An antibody Fv against a HIRAN domain

A tyrosine flanked by glutamates along one strand marks this site on a HIRAN domain-containing protein from Anthozoa. The binder is an antibody Fv with a heavy chain (HC) and a light chain (LC), and residues are numbered sequentially along each chain shown. All structures and binding effects here are computed, and would need experiments to confirm them.

Target sequence: MFEMYIEATVRGYHAYLDDASVRIGEILACEMELDNSHDKYAVAIKNQDGNLVGHVPKELSRLFHKFLDDFGELEAECIGNRLNAGKGKGVEIPVDYRLVGNDVYLGKLKRKLSKKDFADDINMSKIQRIIES

Starting design: VH: DVQLQESGPSLVKPSQTLSLTCSVTGDSLTRYSISWIRKFPGNRLEYMGYVSHFGLTYYNPSLKSRISITRDTSKNQYYLDLNSVTTEDTATYYCANFGGAYWGQGTLVTVSA VL: DIVLTQSPATLSVTPGNSVSLSCRASQSVGRNLHWYQQKSHESPRLLIKYAETSVSGIPSRFRGRGRGTRFRLSINSVETEDFGMYFCQQRYDSPRTFGGGTKLEIK

Predicted structure:
């Protein structure tokens, strides 16, 4: 088993109750949103109570959706407070995405992301081996 | 606010197993990835490993078969076991969340005959 | 393992002056570098994540810069509460590694 991390954001909603909030250190679930009529590659982000707190940014979403569909595992750790960077993307939650899967697939995903126009804007770790416990 | 606290013995004899507990309190969250880090005399920090929310582990190769990191999600507790200790394992031991935003206060463990 | 070399080992400064701390990586880590402060008898405190992003609640006098193999932590107008150890940490490759630290002390 192998893993890698990608520093990015959750594109968030903020109309939820306080118990739907996200805390620094919280591990958020990443789930394919197969019934999304606006984006068939949407990946929903949910807190520990199952409440929707946002989505994977569309720049990453198609690759992450395909990774999940190919039996990859994906989670997000909240690393900061909600922010609006003033870049027209609304309120975002800074996160570390952790991808777990085979090294060939992670390598392909990493290469595809490295070729994107935004490659200098994303921060990816090296692919490393992990042990099932 | 989230709080982490290490607990366990402060003195361990050589060849024994060092066992520590990290307790996470101050919030109802039960899904964390927890790292263990130690600081040797002389201010050298070493990342020991972690356990993910999936229950997957990473161990620093320098610690190989001596280290085990486990969890009990029902108690929100995370455990470090380090086997066959020597005086070179004398250090302050910390647990931290994976992203590094929260650290325990640290616990000094001395390995001495 | 990726070796992080911090310099200087000790930096003596009069409060009110500005300083710059260096961290050099043995290979590129991109922006996967954190800065921690550790005062005596305290836990490490995350100051800067991913080379340049300040952590919420950290005074604006702390600023990180760098990419690749060369990184700097600047402290404008050092305050007495800033004295202590400063560590860089890379999280690009496993194991995560720390620099040897810079001790910031009163001149």

In the starting model, the HC reaches from target R23 and Q48, across the strands carrying E3, E75 and E77, to the target's C-terminal tail. The LC meets target E7, I79 and D96 and the stretch from D120 to Q128. Each mutant makes one substitution in the best design so far and is compared with that design.

1. What does HC Y50H do? The tyrosine, in CDR-H2, hydrogen bonds to target E3. Prediction: the mutant ranks higher and becomes the best design so far. Histidine keeps the bond to E3, and elsewhere LC R31 gains a hydrogen bond to the backbone of target I122. A shorter polar ring may serve the same glutamate with less crowding, letting the Fv settle a little differently.

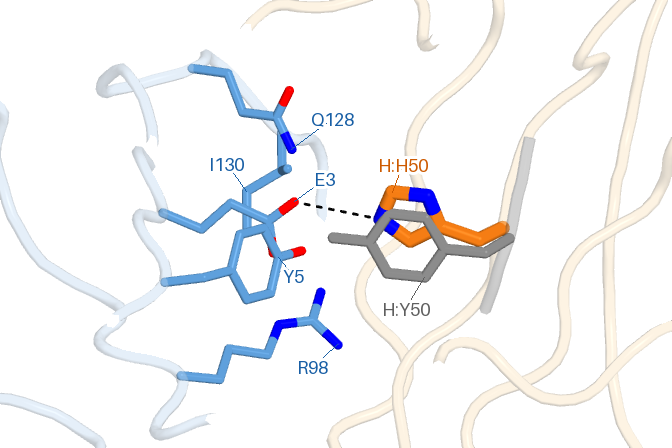
HC Y50H near target E3, Y5, R98, Q128 and I130, with the old side chain in gray, the new one in orange and target residues in blue. The close-ups each come from a single predicted structure, whose polar contacts are dashed; only those that persist from model to model count as bonds in the text.

2. How does HC R31N fare in CDR-H1? In the current model, the arginine makes a backbone hydrogen bond to target Q48. Prediction: computed binding goes down sharply, and the arginine stays. The mutant cannot be placed on the target with confidence. Asparagine could in principle make the same backbone bond, so that contact does not explain the loss. The arginine's length or charge may matter in another way.

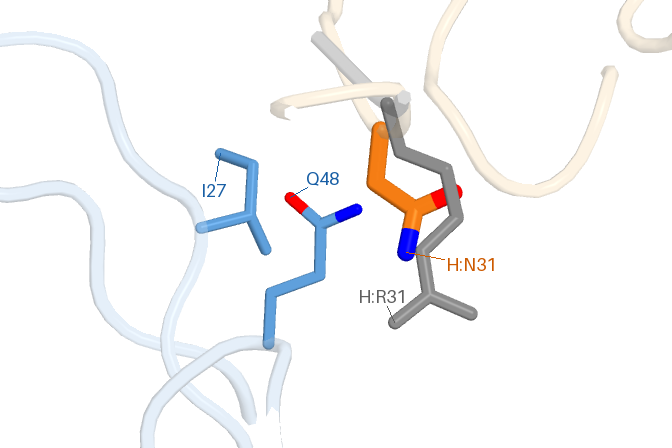
HC R31N beside target I27 and Q48.

3. What follows from LC N32F in CDR-L1? The asparagine hydrogen bonds to target N123 and to the backbone of target M124. Prediction: the substitution is expected to reduce affinity greatly and is not kept. No reliable bound structure emerges. A small amide can both donate and accept hydrogen bonds along a loop, while a phenyl ring lacks those groups and needs more room. Either difference could account for the result.

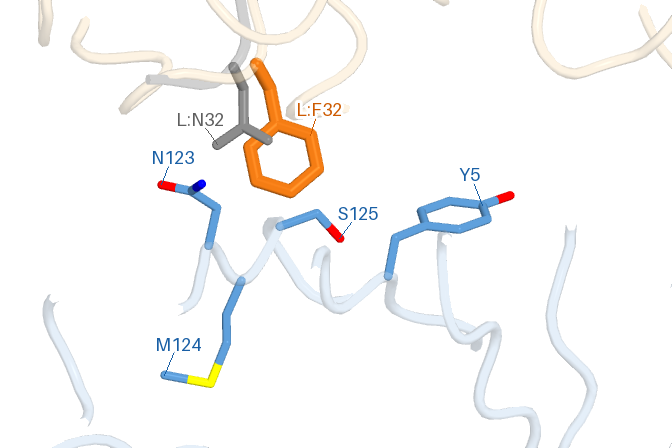
LC N32F with target Y5, N123, M124 and S125.

4. What is the effect of HC F54L? This CDR-H2 phenylalanine rests against target E75. Prediction: the mutant ranks about level with the best design so far, which keeps its phenylalanine. Leucine only grazes target E73 and E75. Since looser contact costs nothing evident, the aromatic ring probably contributes little that another nonpolar side chain cannot supply.

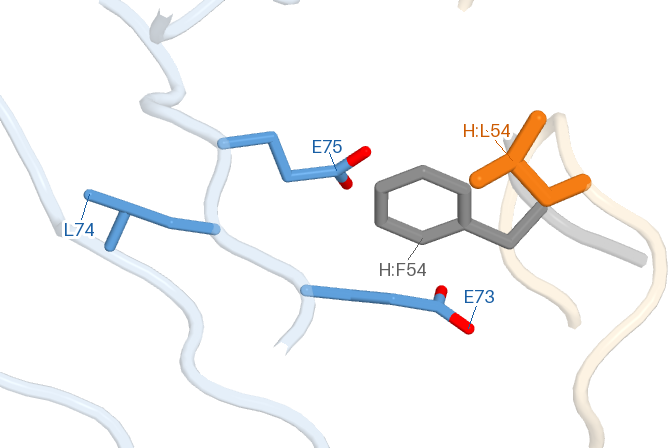
HC F54L next to target E73, L74 and E75.

5. How does the interface respond to HC G99Y? The glycine sits in the short CDR-H3, where its backbone hydrogen bonds to target E77. Prediction: the change is computed to be strongly unfavorable, so glycine remains. The model gives no trustworthy arrangement of the complex. With no side chain, glycine lets a backbone approach the target closely and bend in ways other residues resist. Tyrosine may crowd the surface or distort the loop.

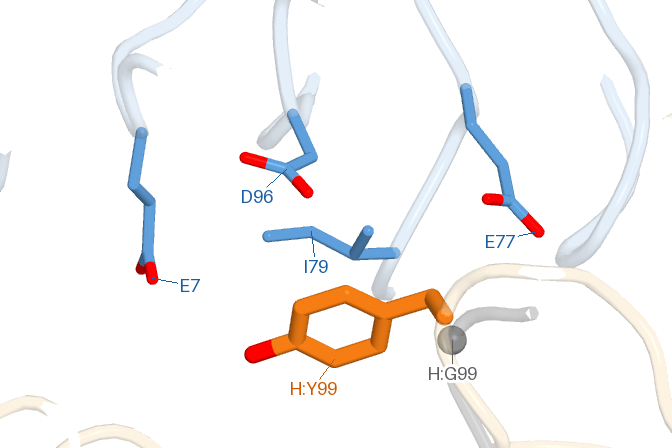
HC G99Y among target E7, E77, I79 and D96.

6. What happens with LC N32R? The residue replaced is again the asparagine that bonds to target N123 and the M124 backbone. Prediction: this mutant ranks far lower and is set aside. Arginine forms a salt bridge with target D96, hydrogen bonds to the N123 backbone and lies against N123 and S125. However, the M124 bond is gone, HC H50 loses its bond to target E3, and HC L56 loses contact with target V100. Together with the phenylalanine result, this suggests that a large side chain here disturbs the fit, even when it finds attractive partners of its own.

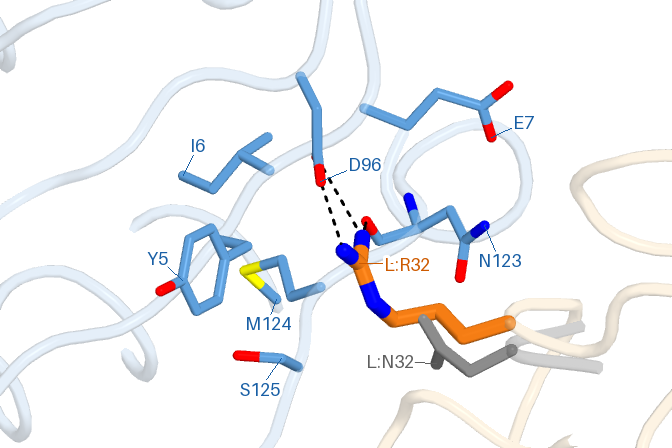
LC N32R with target Y5, E7, D96, N123, M124 and S125.

7. Where does LC S94G lead? The serine, in CDR-L3, touches target Q128 and hydrogen bonds to it. Prediction: computed binding goes up, and this mutant, which also carries HC H50, is now the best design so far. Glycine bonds to Q128 through its backbone. In addition, HC Y58 comes to lie against Q128, and LC R96 gains a hydrogen bond to it. Removing the serine side chain seems to make room for the glutamine to nestle between the two antibody chains.

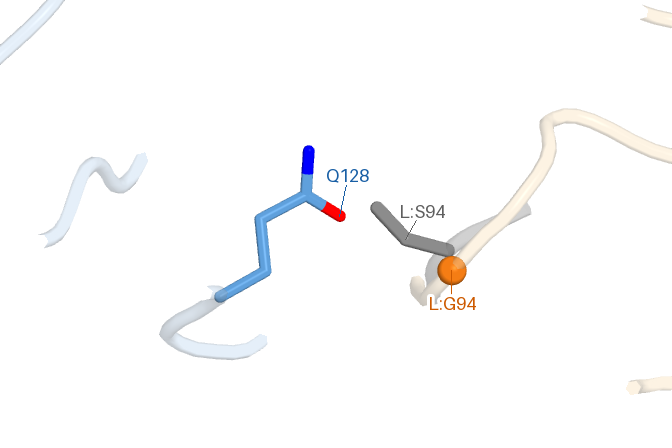
LC S94G beside target Q128.

8. What comes of LC G94V? The newly placed glycine holds target Q128 by a backbone hydrogen bond. Prediction: valine is expected to reduce affinity severely, and glycine is retained. The mutant's position on the target is too uncertain to read contacts from. Valine branches right next to the backbone, so it may fill space that Q128 needs or restrict the turn of the loop. Both ideas fit the preference for glycine over serine.

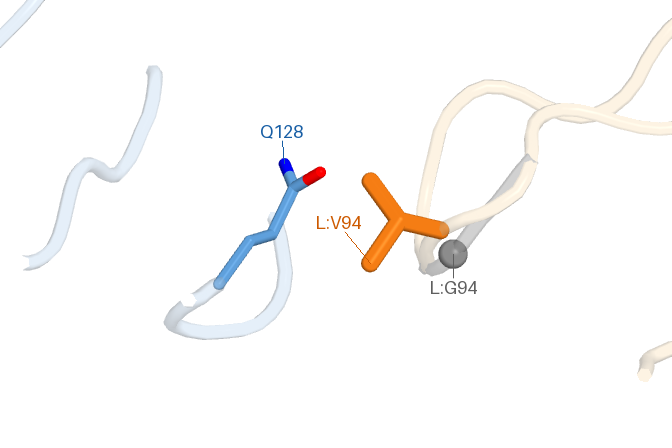
LC G94V beside target Q128.

9. What does the charge reversal LC R91D bring? This CDR-L3 arginine forms a salt bridge with target D96 in the starting model, but in the best design so far it only brushes target S125. Prediction: the mutant falls far lower in rank and is dropped. Aspartate also just brushes S125, and the differences appear elsewhere. HC F54, Y58 and F98 gain contact with target L74, I130 and R98, respectively, while LC N32, K49 and G94 lose their hydrogen bonds to target M124, I79 and Q128. A negative charge may be unwelcome near target D96 and E7, shifting the LC out of register. A residue with little direct contact can still matter.

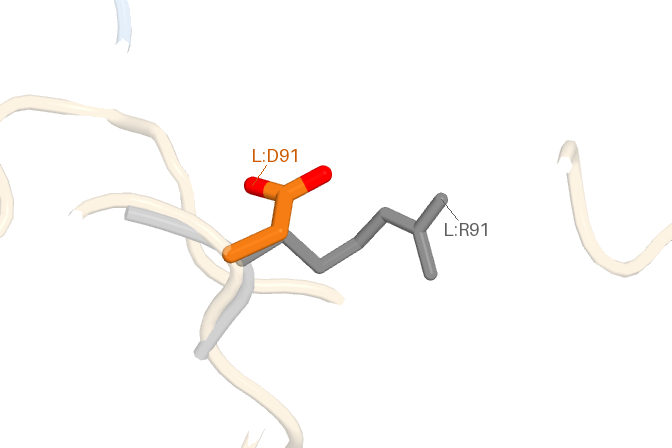
LC R91D, with no target residue close enough to be drawn.

10. How does HC Y58D compare? The CDR-H2 tyrosine lies against target Q128. Prediction: computed binding drops steeply, so the tyrosine stays. The complex is not modelled with any confidence. A broad ring offers a flat face for the glutamine to rest on. Aspartate probably cannot supply that surface, and it may also place a charge where water is partly excluded.

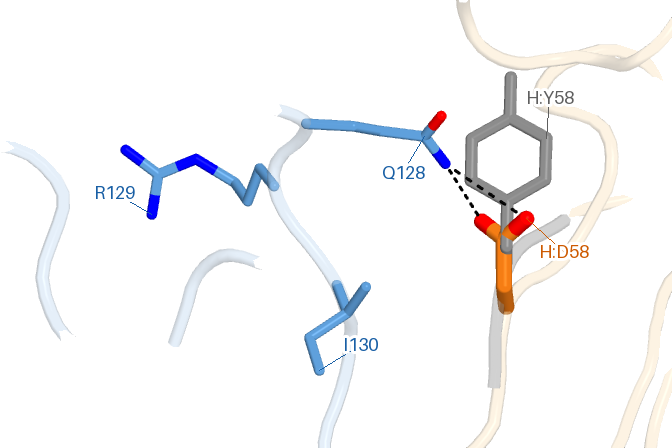
HC Y58D near target Q128, R129 and I130.

11. What does HC H50Y do now that LC G94 is present? The histidine hydrogen bonds to target E3, and the substitution restores the starting residue. Prediction: the reversal ranks lower, and histidine is kept. Tyrosine bonds to both target E3 and Y5, and LC K49 gains contact with target I79, so the contacts alone do not explain the decline. Histidine is nevertheless favored with either serine or glycine at LC position 94, perhaps because its smaller ring fits more easily.

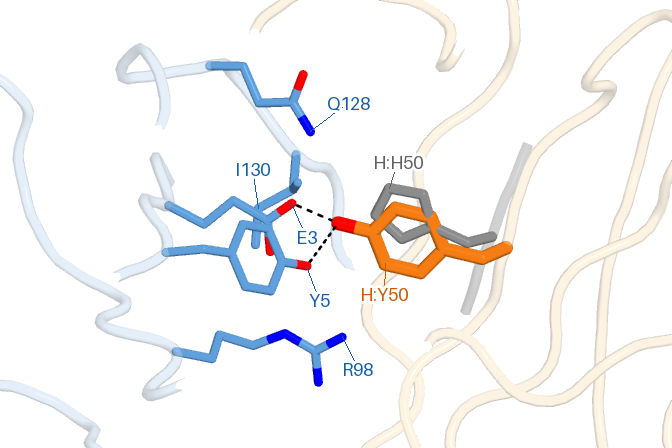
HC H50Y near target E3, Y5, R98, Q128 and I130.

12. What is the result of LC Y92N in CDR-L3? The tyrosine lies along target S125 and K126, and its backbone hydrogen bonds to the backbone of K126. Prediction: the substitution is computed to be highly unfavorable and is not adopted. No dependable binding mode is found. Asparagine has the same backbone groups but covers much less surface, which suggests that the ring's packing helps hold the two backbones together.

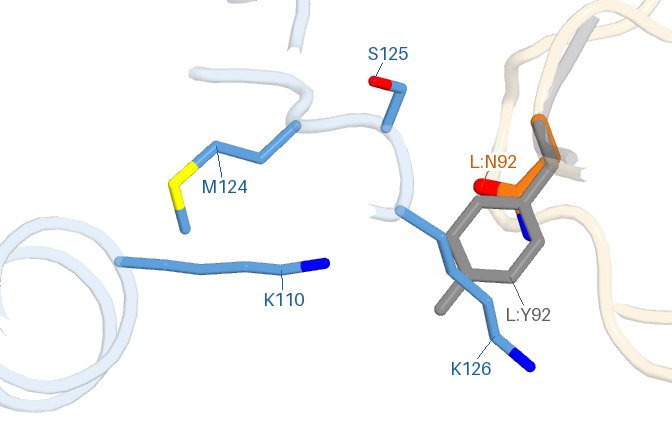
LC Y92N with target K110, M124, S125 and K126.

13. How does LC G94K fare? It puts a long, flexible, positive side chain on the glycine whose backbone bonds to target Q128. Prediction: a large loss of affinity is expected, and glycine stays. The mutant has no well-defined placement on the target. Although target E3 is a possible partner nearby, the extra charge does not rescue it. Serine, valine and lysine differ widely in chemistry yet all trail glycine, pointing to limited space or a need for backbone freedom.

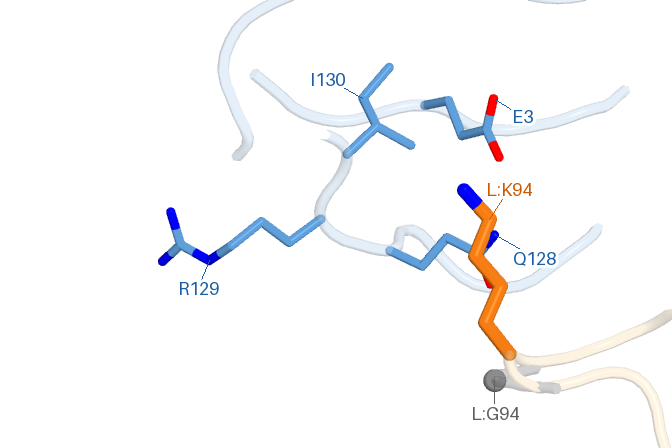
LC G94K, laid onto the earlier design's pose, with target E3, Q128, R129 and I130.

14. What does HC G99Y do in the design that now carries LC G94? The HC glycine still bonds to target E77 through its backbone. Prediction: the mutant ranks far lower and is discarded. As before, its bound structure is uncertain. The change in CDR-L3 apparently does nothing to help CDR-H3 accommodate a large ring.

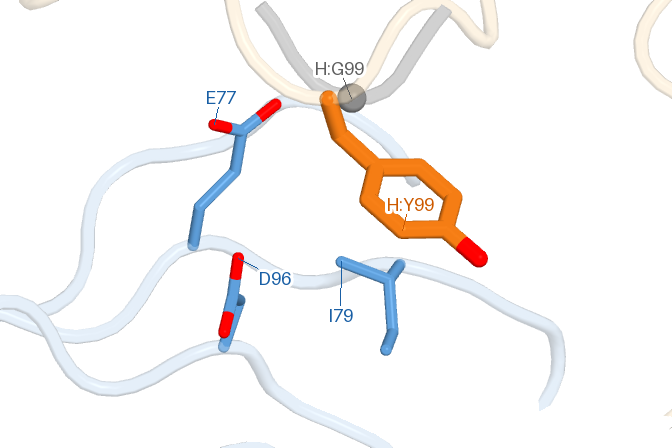
HC G99Y near target E77, I79 and D96.

15. What difference does the added hydroxyl of HC F98Y make? The CDR-H3 phenylalanine packs against target Y5. Prediction: computed binding goes down by a wide margin, and phenylalanine remains. Tyrosine still packs against Y5 but gains no hydrogen bond to the target, and HC Y32 loses contact with target G25. These modest changes do not fully explain so large an effect. One possibility is that the hydroxyl gives up water without finding a partner in return.

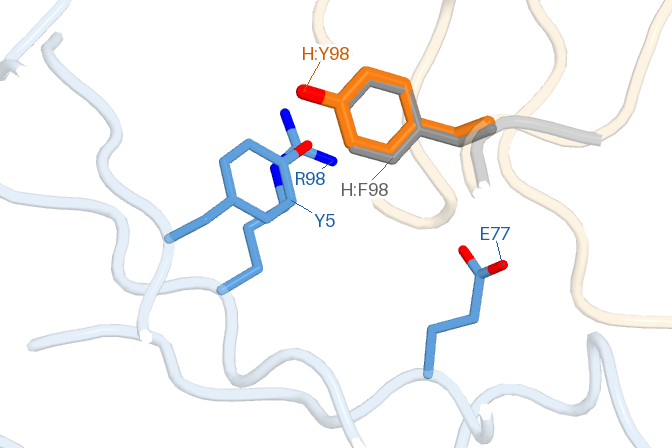
HC F98Y with target Y5, E77 and R98.

16. How does LC N32F behave alongside LC G94? The asparagine still bonds to target N123 and the M124 backbone. Prediction: the substitution is again computed to be strongly unfavorable, and asparagine is retained. The model cannot settle on a convincing complex. Seeing this in both backgrounds supports the inference that the position suits a compact polar side chain.

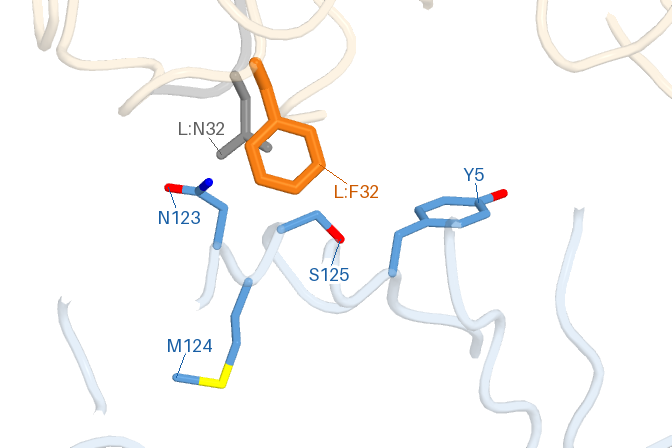
LC N32F beside target Y5, N123, M124 and S125.

The overall best design carries HC Y50H and LC S94G. It ranks far higher than the starting design, and its interface is predicted with confidence.

Final design: VH: DVQLQESGPSLVKPSQTLSLTCSVTGDSLTRYSISWIRKFPGNRLEYMGHVSHFGLTYYNPSLKSRISITRDTSKNQYYLDLNSVTTEDTATYYCANFGGAYWGQGTLVTVSA VL: DIVLTQSPATLSVTPGNSVSLSCRASQSVGRNLHWYQQKSHESPRLLIKYAETSVSGIPSRFRGRGRGTRFRLSINSVETEDFGMYFCQQRYDGPRTFGGGTKLEIK

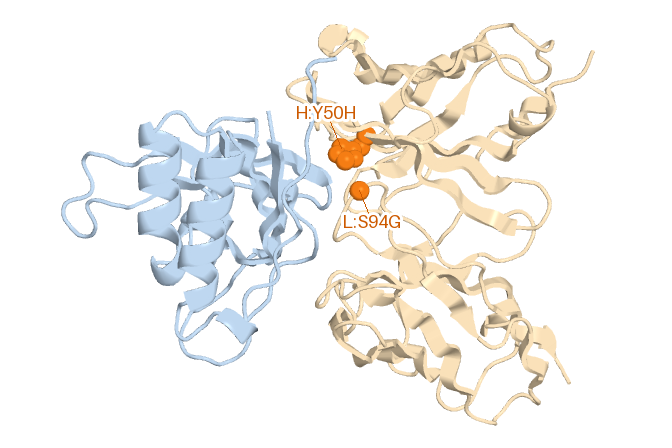
The whole final complex, with the target in pale blue, the binder in pale orange and the side chains that differ from the start as orange spheres.

Along the target's strands, the predictions favor histidine over tyrosine at HC 50 facing E3, phenylalanine at HC 98 against Y5, and glycine at HC 99 so that the backbone can reach E77. Along the target stretch from N123 to Q128, they favor a small amide at LC 32, an aromatic ring at LC 92, and glycine at LC 94, with the tyrosine at HC 58 supporting Q128. Arginine is preferred to aspartate at LC 91 and to asparagine at HC 31, while HC 54 accepts phenylalanine or leucine about equally.

The modelled interface also includes salt bridges from HC D27, LC R67 and LC D93 to target R23, D120 and K126, respectively, and backbone pairing of HC G55 and T57 with the target's tail, though no mutant tests these positions. The predictions argue against bulk at LC 32, LC 94 and HC 99, a hydroxyl on the HC 98 ring, and aspartate at LC 91 or HC 58. Overall, they favor a binder that brings its backbone close to the target and keeps the aromatic packing around it.